User: The target is cysteine desulfurase from Carnobacterium.

Target sequence: MAFEKEATLLGSKETFKVNPNAKKYTLRDNGFEETKKGNFQLMRTMDTNLLNKQGVKLKIVISDEVKELKISITTGNGLRPVNIYNGDAYKEIREKVAFTFTDLIERGVLEKI

Starting binder: NRIRIRIEIIRYRRILIILVIREDRVFKIRYRMFKRGYSGREERLYRRLTRRENRLQRLENKIQKIIEKLERELERQ

Here is the predicted structure of the unmutated complex.
Amino acid sequence: MAFEKEATLLGSKETFKVNPNAKKYTLRDNGFEETKKGNFQLMRTMDTNLLNKQGVKLKIVISDEVKELKISITTGNGLRPVNIYNGDAYKEIREKVAFTFTDLIERGVLEKI
Amino acid sequence: NRIRIRIEIIRYRRILIILVIREDRVFKIRYRMFKRGYSGREERLYRRLTRRENRLQRLENKIQKIIEKLERELERQ
Repeated sequence: MAFEKEATLLGSKETFKVNPNAKKYTLRDNGFEETKKGNFQLMRTMDTNLLNKQGVKLKIVISDEVKELKISITTGNGLRPVNIYNGDAYKEIREKVAFTFTDLIERGVLEKI
Repeated sequence: NRIRIRIEIIRYRRILIILVIREDRVFKIRYRMFKRGYSGREERLYRRLTRRENRLQRLENKIQKIIEKLERELERQ
């Protein structure tokens, strides 16, 4: 997946971009870790079912210049995309994802478009 | 040996479950604070909880990677 200035999760109508005031320290303060290529990655467990060993994970990658991003939700092994907006099974996950993005917006990492 | 590898996978999965439970508790507290609204002294608590959640998530990710490595090794056996 390529870096873009705007990103939308599979099945979502909401689009996000990197906050123009965000710096590398902003990302580090909010749970992002620097990758080998100098990009910044956040990975979060979204599935609250403690017996579900496959899981659902949110991944956000922000480019090394802190300008572009990629966002995705996958199974825990990262191999398959998950559409959390399809059906009733993901209601609690949708709430956690929505809060995560809202929190990142309030912390100056992302903006909603 | 396959049996040793399977025992290690079970051990790491137990660690992962503990970390997920701890992270979920922190998330629920932060989420309640967020929904209710907070200010002043509560802002510092919210930030501490955010840092704790981030640390727990990093540990979960590390443990998950270890499990994945062991699973690949088991398939080679």

All structures and binding outcomes here are computed, not measured.

What do V20L, R30M and Y31F do as a first step?

Model: Predicted binding is much weaker. L20 rests more fully against target L50, and M30 and F31 still contact target F99. However, the salt bridge from binder R30 to target D103 disappears, as do hydrogen bonds from binder Q57 and E60 to target T45. These losses may contribute, but no single mutation can be blamed.

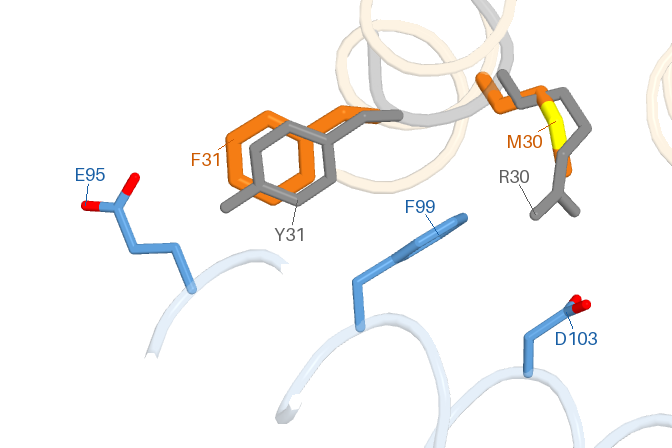
R30M and Y31F near target E95, F99 and D103, with old side chains gray, new ones orange and target residues blue. These views use one predicted model apiece and draw its polar contacts as dashes; the text follows the consensus of the predictions, so the two can differ.

User: What about D24T, E43F and Q64N on the starting binder?

Model: The predicted effect is negative. F43 lies against target R107 but cannot replace the glutamate's salt bridge, T24 only grazes target T48, and binder Q57 loses a hydrogen bond to target T45. Position 64 remains marginal.

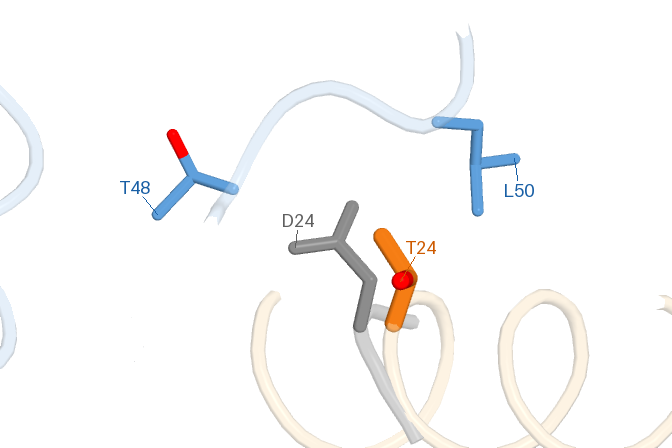
D24T beside target T48 and L50.

User: And F27W with Q57Y?

Model: Predicted binding is essentially unchanged, so the starting binder stays. W27 covers target K96 and F99 as phenylalanine does. Y57 gives up target M43 and T45 but keeps R44 and hydrogen-bonds to K96, which may compensate.

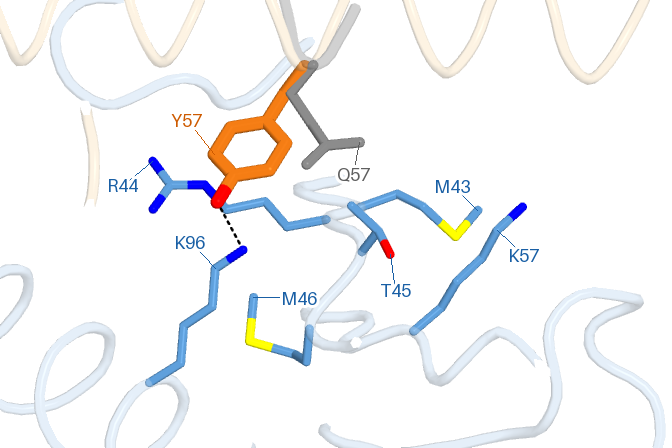
Q57Y among target M43, R44, T45 and K96.

User: How do D24Y, R30E and Y31F fare?

Model: They are computed to be highly unfavorable, and the binder cannot be placed reliably. E30 puts a negative charge where arginine pairs with target D103, and Y24 adds bulk by target T48. Repulsion and crowding are plausible, though only inferred.

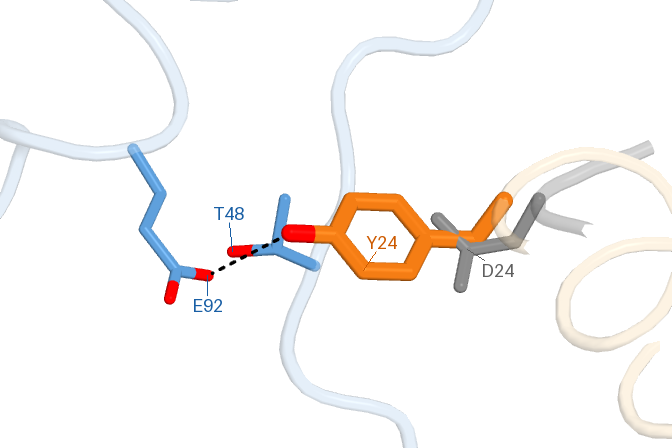
D24Y with target T48 and E92.

User: What happens with F34R and R52L?

Model: Predicted binding is far weaker, with no dependable model of the complex. Binder F34 sits on target F99 and T102, whereas binder R52 has no stable contact. Putting a charge on that largely nonpolar patch is therefore the likelier cause.

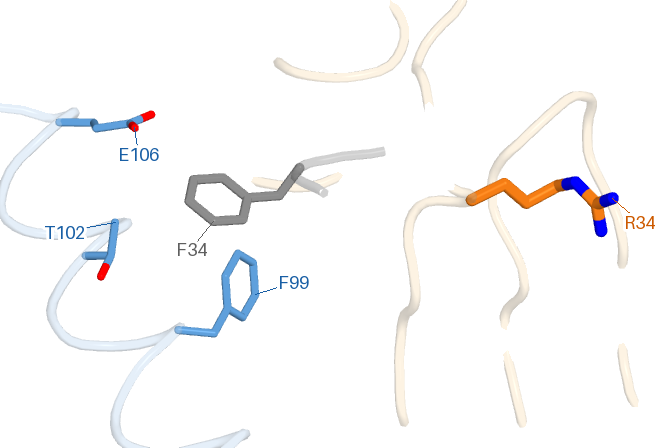
F34R laid onto the earlier design's pose, near target F99, T102 and E106.

User: What about Y31I and N54E?

Model: This step has a large negative predicted effect. I31 still meets target F99, while E54 stays against target G31 but loses the hydrogen bond to target R44. New salt bridges from binder D24 and K28 to target K96 and E92 apparently cannot make up for the missing bond or aromatic ring.

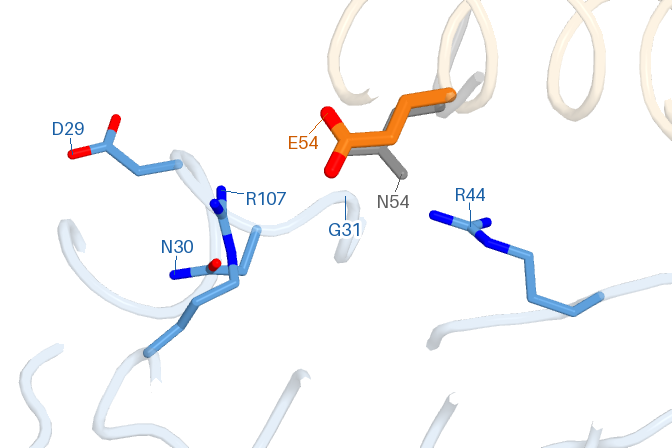
N54E near target G31 and R44.

User: And F27Y with Y31F?

Model: Predicted binding is stronger, making this the best design so far, and both mutations carry forward. Y27 still contacts target K96 and F99, and F31 keeps target F99. In effect, a hydroxyl moves between two rings, and the contacts do not explain the gain. Y31F is evidently tolerable, which points toward its companions in the earlier steps.

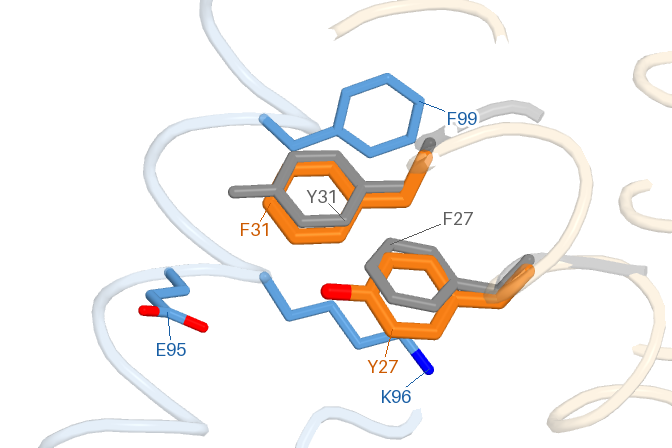
F27Y and Y31F beside target E95, K96 and F99.

User: From there, what do Y46E and Q57E do?

Model: The pair is computed to be strongly unfavorable, leaving the binder's placement uncertain. Y46 hydrogen-bonds to target D103, and Q57 to the backbone of target T45. Glutamate ordinarily cannot donate a hydrogen bond and may repel D103, so both links could suffer.

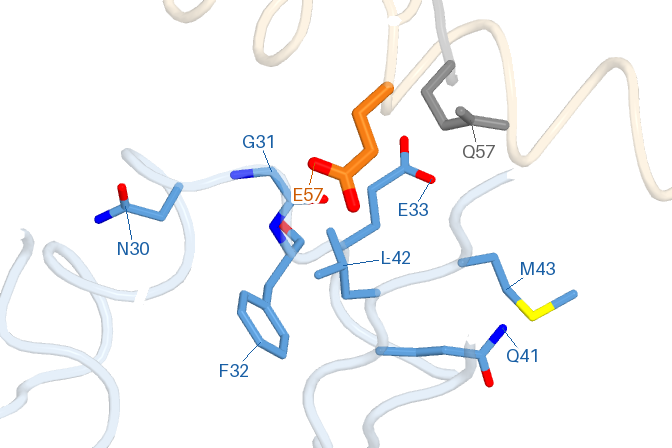
Q57E laid onto the earlier design's pose, with target G31, E33 and M43.

User: How about R11I, V20M and F34M?

Model: The predicted effect is positive, and all three are kept. The longer M20 reaches target K53 as well as L50. M34 retains target F99 and T102 while exchanging E106 for D103, suggesting that a flexible nonpolar chain suits this patch. Position 11 makes no lasting contact. Binder Y27, N61 and E68 also gain packing, so the credit cannot be assigned.

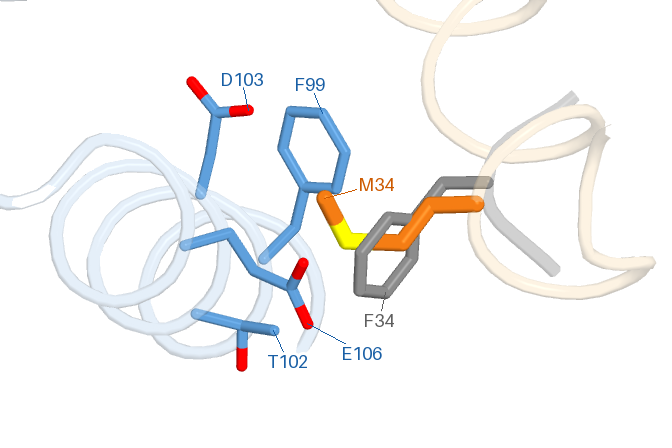
F34M among target F99, T102, D103 and E106.

User: What comes of I17D, R30M, E60I and E68F?

Model: Together they are computed to be favorable and become the best design so far. Position 17, previously unengaged, forms a salt bridge with target K53. M30 keeps target F99 and loses the D103 bridge, but also removes a positive charge near target R44. I60 still skims target T45, and F68 still meets target N77. Binder D24, K28 and Q64 gain hydrogen bonds to target T48, N49 and K57, respectively. R30M also appears in the first step, so its value may depend on its company.

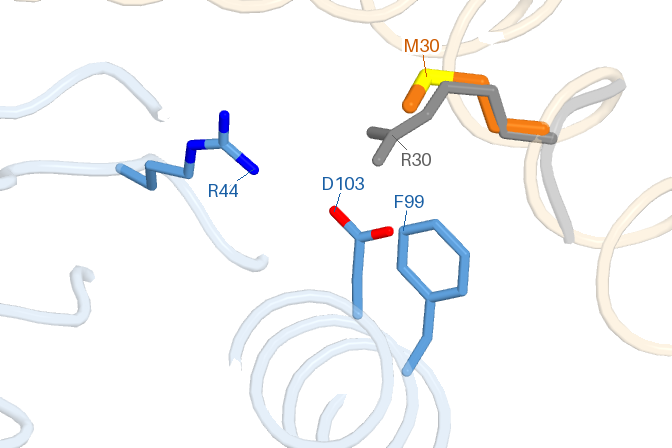
R30M near target R44, F99 and D103.

User: What about D24N, M30F and N61F?

Model: Predicted binding becomes much weaker, and no trustworthy pose emerges. Phenylalanine cannot reproduce N61's hydrogen bonds to target K57 and the M43 backbone. N24 may also disturb the bond to target T48, and F30 may crowd target F99.

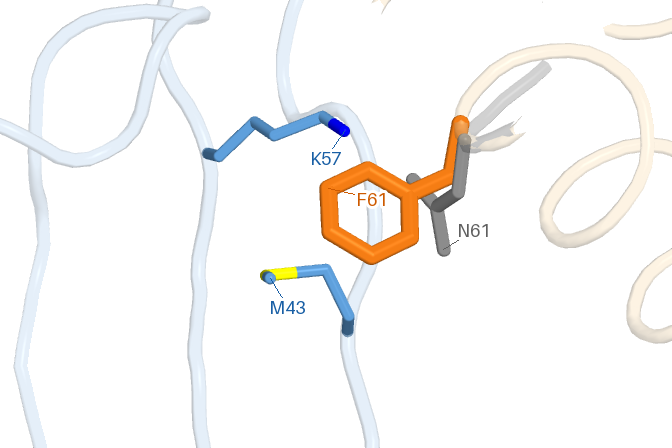
N61F laid onto the earlier design's pose, beside target M43 and K57.

User: And K28H, Y46N and Q57R?

Model: The predicted effect is strongly negative, and the binder shifts. The short N46 loses target D103. R57 loses the target T45 backbone and only brushes G31 and R44, perhaps repelled by the latter. H28 trades target N49 for T48, L50 and K96, while binder M20, E23 and D24 lose their own links to that region.

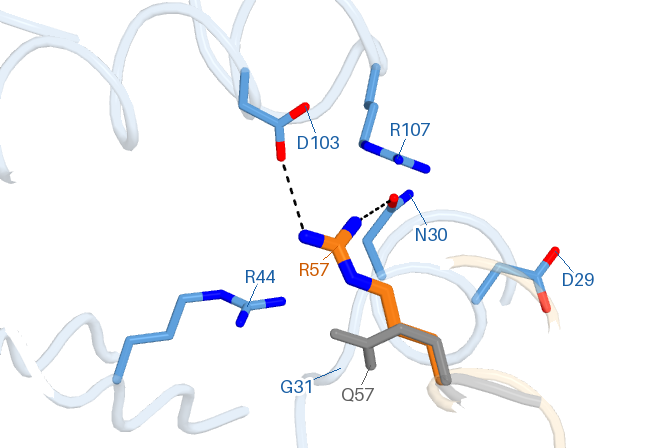
Q57R with the old binder laid onto the new pose, near target G31 and R44.

User: How do M20N, M30Y and Q57T compare?

Model: They are computed to be very unfavorable. N20 largely lets go of target D47 and L50, T57 bonds to the backbone of target M43 instead of T45, and Y30 stays on target F99. Hydrogen bonds to target T48 and N49 vanish too, so a looser hold on that loop may outweigh new contacts with target D29 and N30.

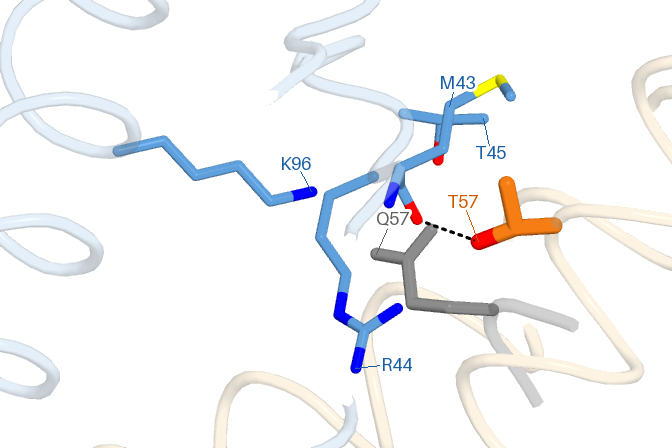
Q57T among target M43, R44, T45 and K96.

User: What do E23D, M34H and E53R do?

Model: They leave predicted binding far weaker. The shorter D23 loses the salt bridge to target K96, which binder D24 takes up while dropping its bond to target T48. R53 brings positive charge near target R44 and K96. H34 keeps target F99 and T102 and hydrogen-bonds to E106, so disrupted charge pairing seems the likelier problem.

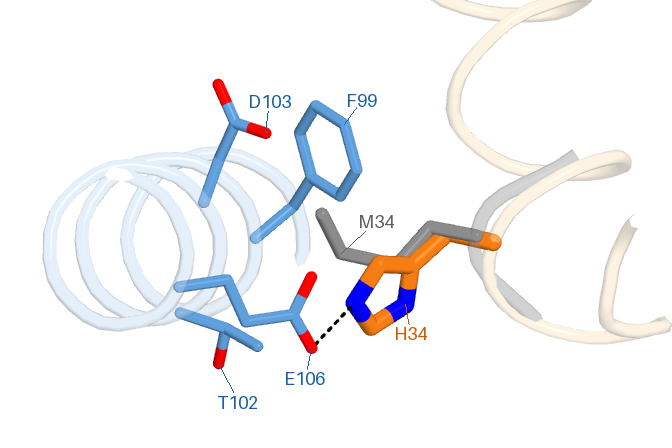
M34H near target F99, T102, D103 and E106.

User: And E43R with F68L?

Model: The predicted effect is about neutral, and neither is kept. L68 contacts target N77 as phenylalanine does. R43 loses the salt bridge to target R107, suggesting that this pairing is dispensable here.

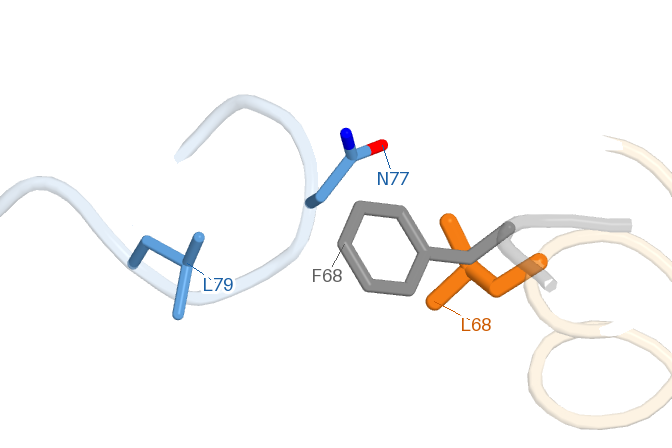
F68L beside target N77 and L79.

User: What about Y46R, Q57A and F68Y?

Model: This step is computed to be highly unfavorable. R46 replaces a hydrogen bond to target D103 with salt bridges to D103 and E106, but sits near the positive target R107. A57 keeps target R44 without bonding to the T45 backbone, and Y68 remains on target N77. Bonds to target T48 and N49 also go. The new bridges apparently cannot offset these costs.

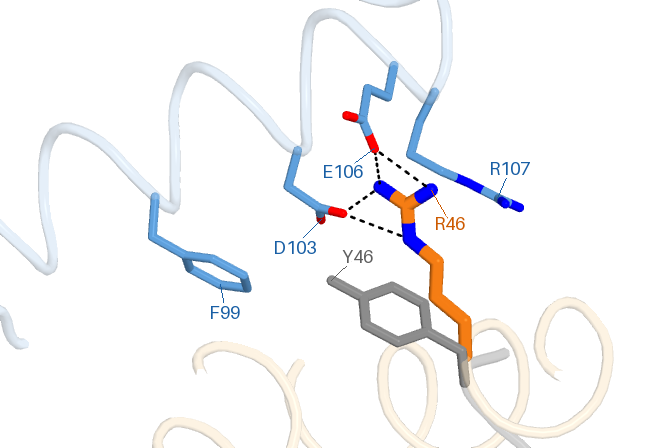
Y46R among target F99, D103, E106 and R107.

User: Which design is best overall, and what does this target want?

Model: The best carries R11I, I17D, V20M, F27Y, R30M, Y31F, F34M, E60I and E68F, and its predicted binding is much stronger than the starting binder's.

Final sequence: NRIRIRIEIIIYRRILDILMIREDRVYKIMFRMMKRGYSGREERLYRRLTRRENRLQRLINKIQKIIFKLERELERQ

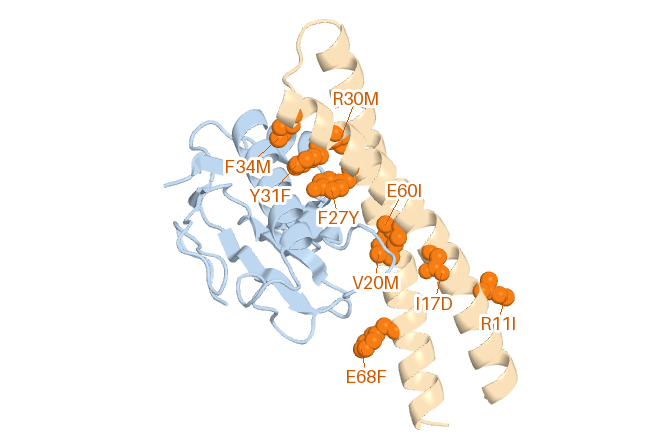
The final complex, with the target pale blue, the binder pale orange and side chains that differ from the start as orange spheres.

Because mutations come in groups, preferences at single positions are inferences. On the binder's first helix, the predictions favor aromatic and flexible nonpolar side chains around target F99, supplied by Y27, M30, F31 and M34. They also favor holding the target loop from D47 to K53 through nonpolar M20, hydrogen-bonding D24 and K28, and acidic D17, with binder E23 long enough to reach target K96.

On the second helix, they favor neutral hydrogen-bonding side chains: Y46 for target D103, N54 for target R44, Q57 and N61 for the target backbone at T45 and M43, and Q64 for target K57. Binder R58 pairs with target E33, while positions 43 and 68 appear more tolerant.

The predictions disfavor combinations that put charged side chains at binder positions 34, 46, 54 or 57, shorten E23, replace N61 with a nonpolar ring, or bring like charges near target R44, K96 or D103.